Mutating a nanobody against the flagellar protein FliT

The nanobody studied here covers a mostly helical surface of FliT from Balneolaceae, where hydrophobic side chains lie beside charged ones and stretches of loop. Nothing here was measured: both the structures and the effects of mutations are computed predictions.

Target sequence: MNPLHNIIIQLNDSSQIILNEIDCPEPSIEAIRTKLNQREDLVKKMGIITESNPKESMSEEDRISLKFLFNTFIELNDNIQNKLQNVLDNHKEILGTAVKQRKVEKSYRVLKNPDISYF

Starting nanobody sequence: EVQLVESGGGLVQAGGSLRLSCAASGFTRNIPASDWYRQAPGKQRVVVASIFFFGIEAYSNSVKGRFTISRDNAKNTVYLQMNSLKPEDTAVYYCAADIRDEGKKPNGTYWGQGTQVTVSS

Folding the sequences together gives this model.
Amino acid sequence: MNPLHNIIIQLNDSSQIILNEIDCPEPSIEAIRTKLNQREDLVKKMGIITESNPKESMSEEDRISLKFLFNTFIELNDNIQNKLQNVLDNHKEILGTAVKQRKVEKSYRVLKNPDISYF
Amino acid sequence: EVQLVESGGGLVQAGGSLRLSCAASGFTRNIPASDWYRQAPGKQRVVVASIFFFGIEAYSNSVKGRFTISRDNAKNTVYLQMNSLKPEDTAVYYCAADIRDEGKKPNGTYWGQGTQVTVSS
Repeated sequence: MNPLHNIIIQLNDSSQIILNEIDCPEPSIEAIRTKLNQREDLVKKMGIITESNPKESMSEEDRISLKFLFNTFIELNDNIQNKLQNVLDNHKEILGTAVKQRKVEKSYRVLKNPDISYF
Repeated sequence: EVQLVESGGGLVQAGGSLRLSCAASGFTRNIPASDWYRQAPGKQRVVVASIFFFGIEAYSNSVKGRFTISRDNAKNTVYLQMNSLKPEDTAVYYCAADIRDEGKKPNGTYWGQGTQVTVSS
């Protein structure tokens, strides 16, 4: 199994978990933040692997698989970005009437700036 | 509207080099992968190089070590540096991108018009 394929599969799994949480009646900001942090760690692992194994030829089968995996990631990430602002706005309003939380603001910054520019 | 425009093709001697460009315009976000394809006379169009999200590069065996794909995000341009060219590299080269601006499925694959590369022996 190509280690790069494994990491992208995990990235997509984490992204789907985020989407599932967003679609809950009462989404947990902490759960979303945790999975976003896990996505960041997976992106770092990708960087290490590509630096260690640069520019190798890739079989057509692996190329097609990788294209599919990244197309899946982009679709999941777009869905997260489209839906997440509403979740954060609703949570911020609840905090505005009850209690402010620093964790919410940190998670909000991470969600607004997904790290797709590392590469 | 999305537009891909290739440039940089031409006639070159075997062993020479060319650099192809694919300038993209008319999109607002999210180009997950960009590809270079080529179609030799009488052959099917085949991929030769891809650059994916996070900058990951992939090559066919026939061009590995000779061709390099790259992307300039500031210019929305994808390049193909072709070195050590051989007569069998003679083809029309196309850039392609999958643009996703809507929900569950890709909006489609967008193609440039192609640029001819001819390598003389």

Residues are numbered sequentially along each chain, without an antibody numbering scheme. At the start, the binder's CDR2 loop gathers F52, F53, F54 and I56 around target F70. Binder D35 in CDR1 forms salt bridges with target R63 and K67, and binder D98 in CDR3 also pairs with that lysine. Each mutant is built on and compared with the best design so far, initially this nanobody.

Per the model, R100->Y with K104->T, both in CDR3, probably lowers affinity greatly. Binder R100 lies against target E75 beforehand, while K104 has no stable contact. The mutant cannot be placed reliably on FliT, so neither the contacts nor this pairing reveals which mutation is responsible.

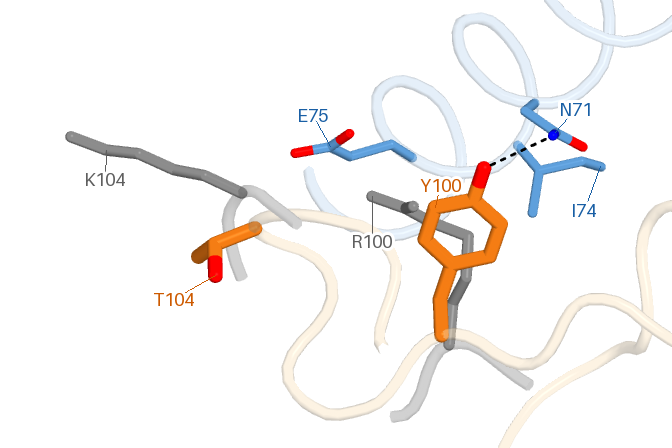
The site of R100->Y and K104->T with target N71, I74 and E75, showing old side chains in gray, new ones in orange and target residues in blue. Dashes in these pictures mark polar contacts in a single prediction; the text counts only contacts that most of the models share.

F53->P in CDR2 is predicted to give a better binder. The phenylalanine touches target F70, F73 and I116. Proline keeps only F70, but neighboring binder F54 gains contact with target Y118. Proline restricts the backbone, so it may hold the loop in a shape that suits this surface. The mutation is carried forward.

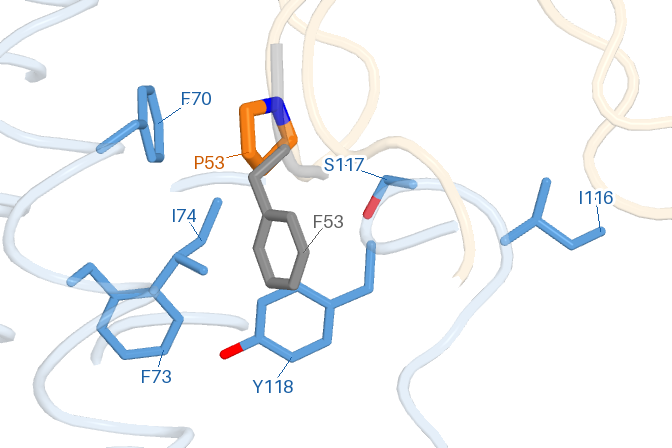
F53->P with target F70, F73, I116 and Y118.

If F52->E and P53->T are applied to CDR2, binding is expected to drop sharply. Binder F52 rests against target R63, L66, K67 and F70, and P53 against F70, whereas the mutant has no dependable placement. Burying a carboxylate and freeing the backbone could both be costly.

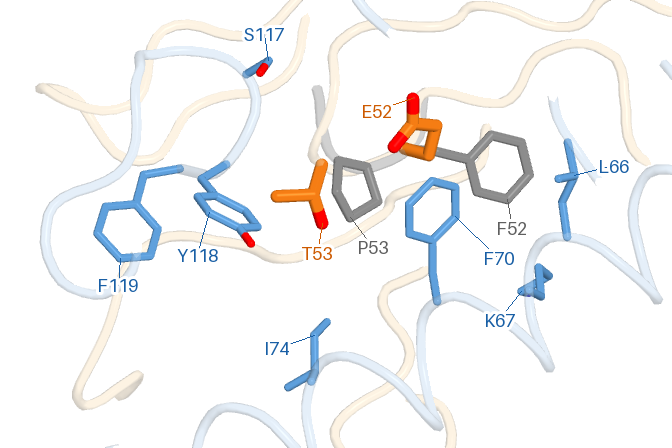
F52->E and P53->T, overlaid on the earlier pose, with target L66, K67 and F70.

If the binder takes on F52->W and R100->Y, its modelled engagement is severely impaired. Binder R100 only grazes target I74 and E75 beforehand, while F52 is well seated by L66 and F70. The model finds no convincing complex for the mutant. Tryptophan may be too bulky here, although it is not tested alone.

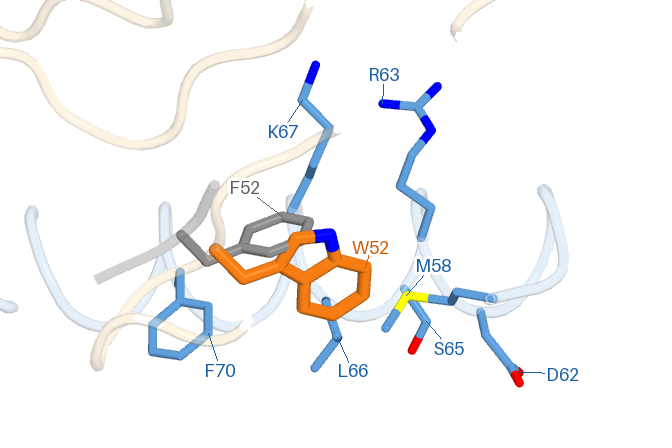
F52->W, overlaid on the earlier pose, with target R63, L66, K67 and F70.

On this prediction, F52->Y would make binding weaker. The ring still meets target L66, K67 and F70, and it now hydrogen bonds to the backbone of target R63. Binder Y59 and D98 also gain contacts, but binder D35 loses its salt bridge to R63. Accommodating the hydroxyl may disturb a charge pair worth more than these additions.

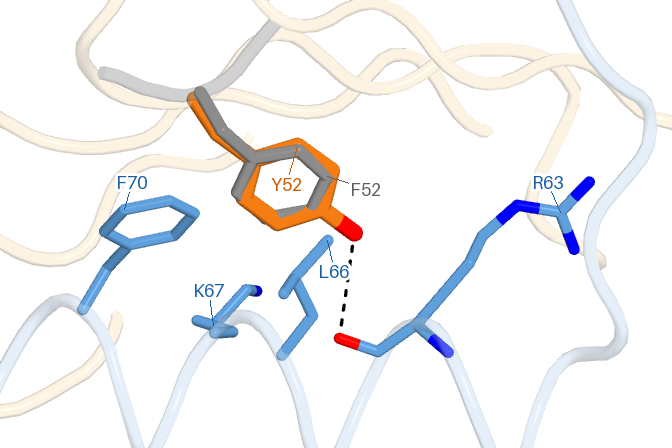
F52->Y with target R63, L66, K67 and F70.

S50->Y with E57->T, both in CDR2, makes predicted binding much weaker. Tyrosine keeps the serine's contact with target R63 and adds M58, while threonine gives up the glutamate's faint touch on target P54, K55 and E56. The backbone hydrogen bond between binder Y59 and target M58 disappears, perhaps because the large ring pushes the chains apart.

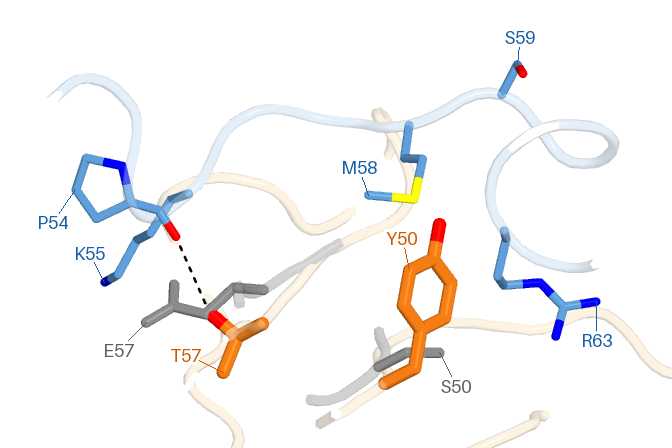
S50->Y and E57->T with target P54, K55, M58 and R63.

According to the model, F54->V with E57->W probably causes a large loss of affinity. Binder F54 reaches from CDR2 into a hydrophobic patch of target L11, V43, M46, F70 and Y118, while E57 is peripheral. The mutant settles into no trustworthy arrangement. Valine may be too short to fill the patch, though the tryptophan could also interfere.

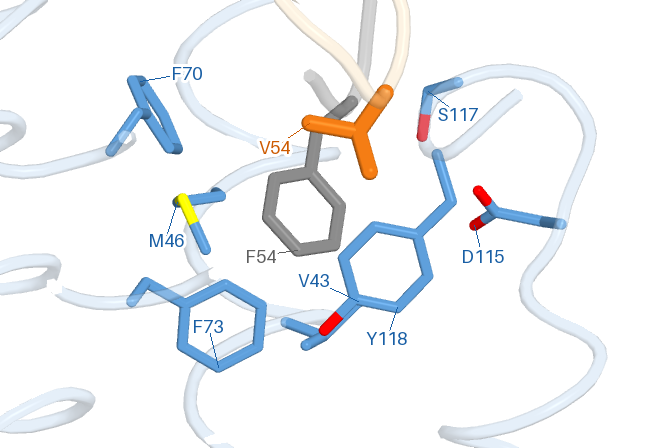
F54->V, overlaid on the earlier pose, with target V43, M46, F70 and Y118.

D35->T with A58->L is predicted to give a far worse binder. Beforehand, binder D35 pairs with target R63 and K67, and A58 in CDR2 sits against target M58. Afterward, the binder's position is uncertain. Threonine cannot supply the negative charge and leucine may crowd the methionine, so either could contribute.

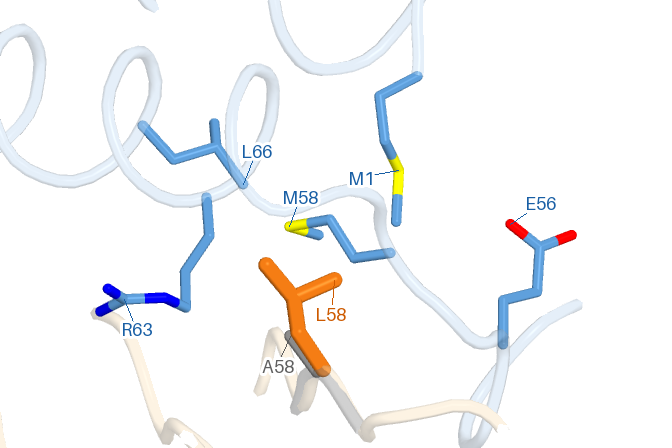
A58->L, overlaid on the earlier pose, with target M58, R63 and L66.

If E57->A is applied, computed binding stays about level. The light contact with target P54, K55 and E56 goes, and binder S50 gains a hydrogen bond to target R63. The glutamate appears dispensable, which casts suspicion on S50->Y and F54->V in the earlier pairs, although alanine cannot show how threonine or tryptophan would fit. The best design so far keeps E57.

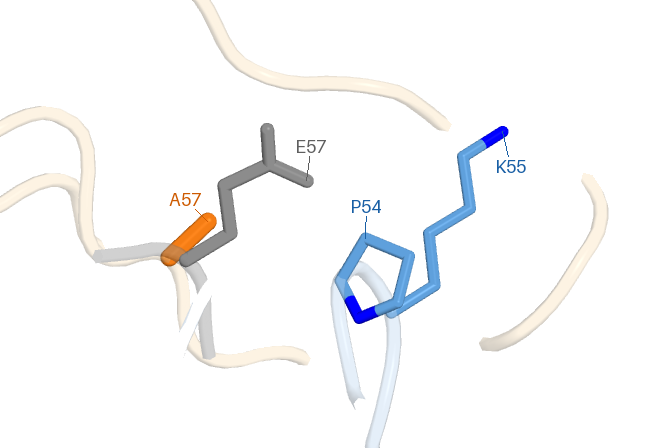
E57->A with target P54 and K55.

If the binder takes on R29->T in CDR1 and R100->Y, its predicted engagement is essentially preserved. The salt bridge from binder R29 to target D78 is lost, while tyrosine lies more fully against target I74 and E75 than arginine does, and binder D98 gains a hydrogen bond to target N71. The effects may be small or may cancel. Neither mutation is kept.

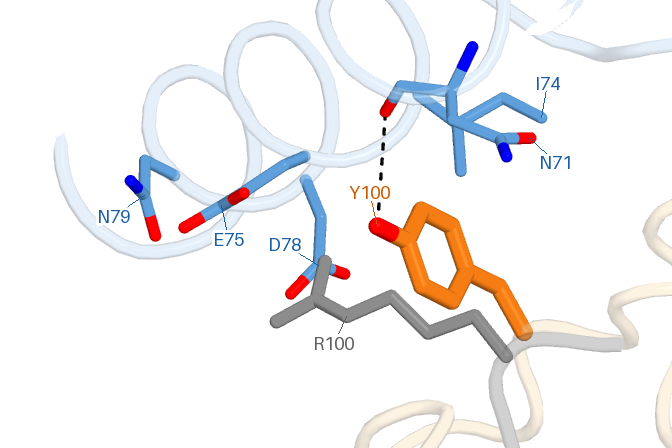
R100->Y with target N71, I74, E75 and D78.

On this prediction, I31->V with P32->I in CDR1 would make binding stronger. Valine makes fuller contact with target F119, which I31 only brushes. Where proline meets just target I74, the new isoleucine spans K67, F70, N71 and I74. Binder N30 also gains contact with I74, and binder D98 with K67. Broader nonpolar coverage of the helix is a plausible cause, but the credit belongs to the pair, and both are carried forward.

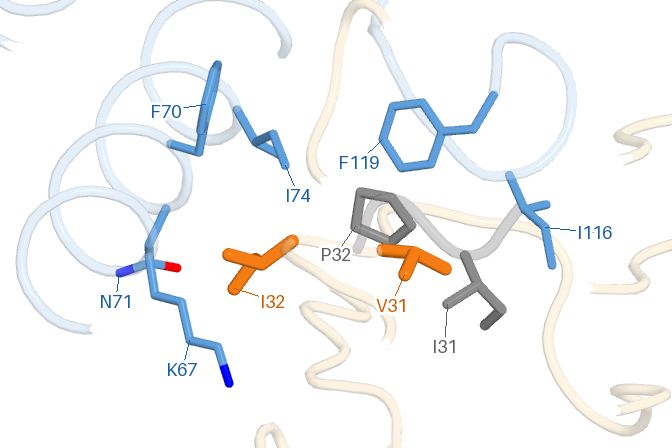
I31->V and P32->I, with the old binder overlaid on the new pose, beside target K67, F70, N71, I74 and F119.

D98->F with R100->Y makes modelled binding much weaker. In the best design so far, binder D98 forms a salt bridge with target K67, and R100 now forms one with target E75. The mutant binds in a different orientation, with F98 against target V43 and F73 and Y100 against K44 and G47. Losing both charges may remove what aligns CDR3 on its helix.

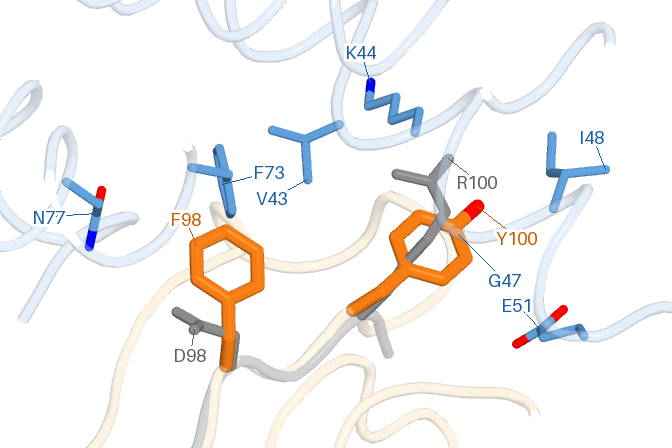
D98->F and R100->Y, with the old binder overlaid on the new pose, beside target V43, K44, G47 and F73.

Per the model, R100->Y alone probably leaves affinity about the same. Tyrosine loses the hydrogen bond to target N71 and the salt bridge to E75, but lies along I74, E75 and D78, which may compensate. It is not kept. This tolerance suggests that the earlier large losses involve its partners, K104->T, F52->W and D98->F, although the first two were tried on earlier designs.

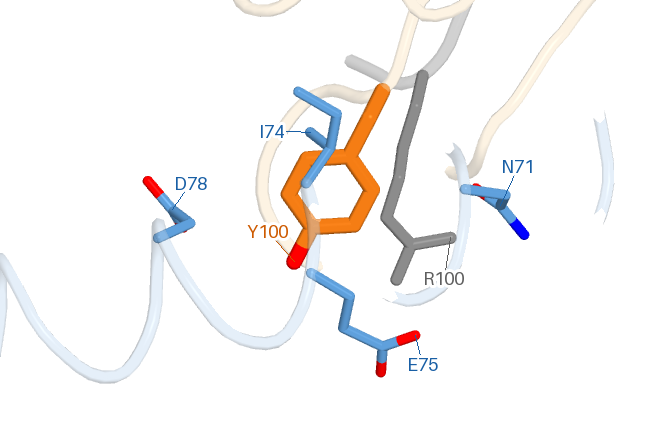
R100->Y with target N71, I74, E75 and D78.

E102->S in CDR3 is predicted to be a roughly neutral change. The glutamate sits near the like charge of target D78, which serine merely skims, and binder K64 gains a salt bridge with target E56. Removing the apparent repulsion brings no clear benefit, perhaps because water already screens it, and E102 stays.

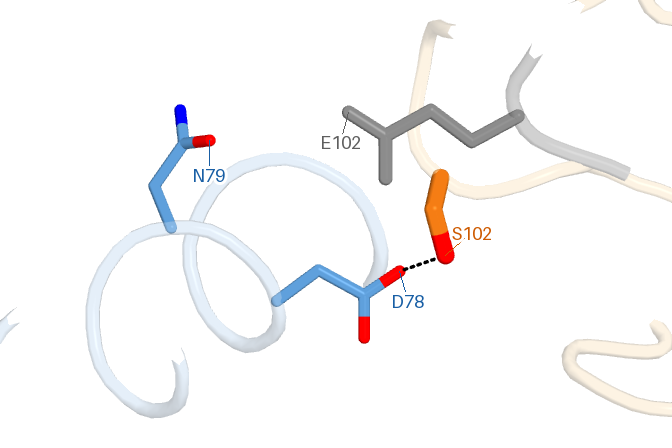
E102->S with target D78 and N79.

If S34->L is applied to CDR1, binding is expected to stay about flat. Serine has no lasting contact, whereas leucine reaches target F119. Binder F54 and R100 gain contacts with target L11 and N71 respectively, while binder I56 loses target M46. The contacts do not explain why the additions bring no gain, and the mutation is left behind.

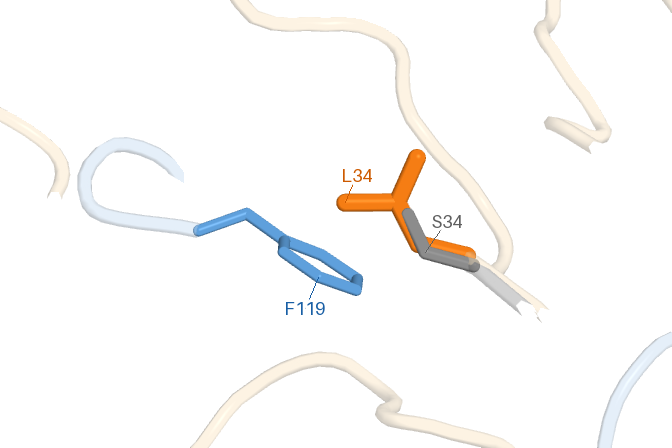
S34->L with target F119.

If the binder takes on R29->T and D98->F, its engagement is predicted to be impaired. By now binder R29 only grazes target I116, and threonine makes no stable contact. Phenylalanine lies against target K67 and F68 but cannot replace the aspartate's salt bridge. Despite new hydrogen bonds elsewhere, binder I32 loses target K67, D35 loses its bridge to target R63, and Y59 loses its backbone bond to target M58. Both mutants containing D98->F fare worse, suggesting that this charge helps to organize the interface.

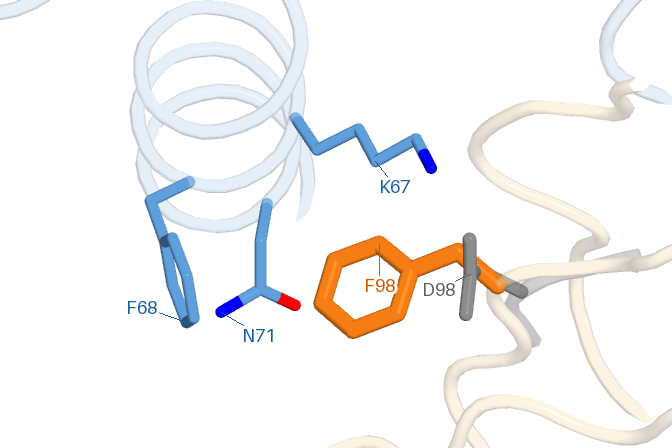
D98->F with target K67, F68 and N71.

On this prediction, I32->V with R100->Y would make binding little different. Valine covers the same target K67, F70, N71 and I74 as isoleucine, and tyrosine again trades polar bonds for contact extending to target D78. Binder V31 loses target F119, while binder S50 gains a hydrogen bond to target R63. A smaller branched side chain seems adequate at position 32, but the pair is not adopted.

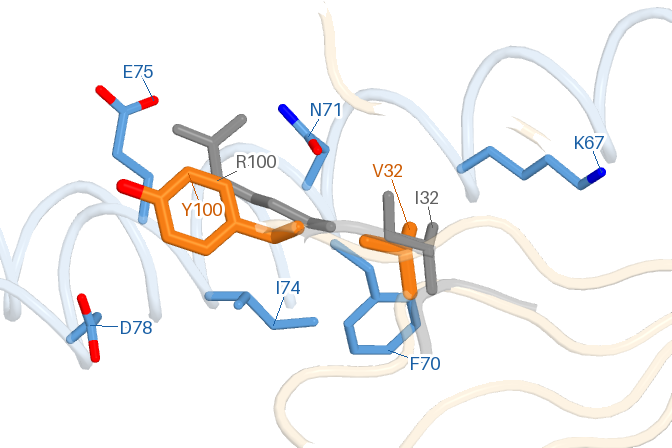
I32->V and R100->Y with target K67, F70, N71, I74, E75 and D78.

T109->E in CDR3 makes no appreciable difference to computed binding. Neither side chain holds a contact with FliT, which probably explains the result, although binder S50 again gains a hydrogen bond to target R63. The threonine stays.

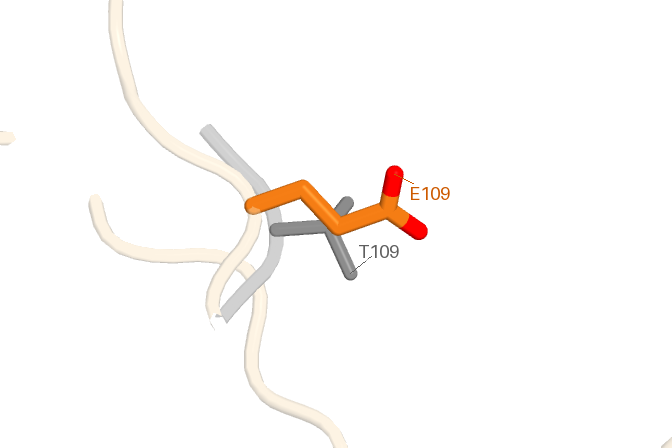
T109->E, with no target residue close enough to be drawn.

The best design overall carries I31->V, P32->I and F53->P. It is predicted to be a far better binder than the starting nanobody, and its interface is modelled with confidence.

Final nanobody sequence: EVQLVESGGGLVQAGGSLRLSCAASGFTRNVIASDWYRQAPGKQRVVVASIFPFGIEAYSNSVKGRFTISRDNAKNTVYLQMNSLKPEDTAVYYCAADIRDEGKKPNGTYWGQGTQVTVSS

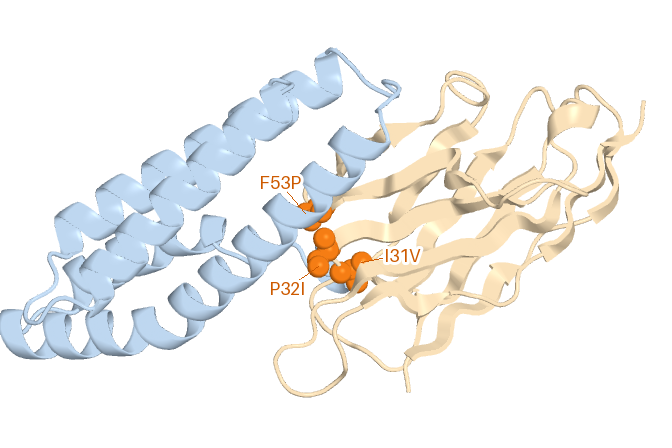
The final complex, with FliT in pale blue, the binder in pale orange and the side chains from I31->V, P32->I and F53->P as orange spheres.

For this target, the predictions favor a closely fitted hydrophobic center around F70. On the binder, that means phenylalanine at 52, proline at 53 and a branched nonpolar side chain at 32, tested alongside valine at 31. It probably also means a large hydrophobic residue at 54 to reach target V43 and M46. Beside this center, the favored designs keep acidic residues at binder 35 and 98, facing the basic patch of target R63 and K67. They also keep small residues at binder 50 and 58, which may leave room for the backbone bond between binder Y59 and target M58.

The predictions argue against tyrosine at binder 52. With less certainty, since these changes come in pairs, they also argue against charge or extra bulk there, shrinking 54, enlarging 50 or 58, and removing either acid. Binder positions 34, 57, 100, 102 and 109 each tolerate a substitution without clear predicted gain, so the fit around target F70 and the charge pairs beside it appear to matter most.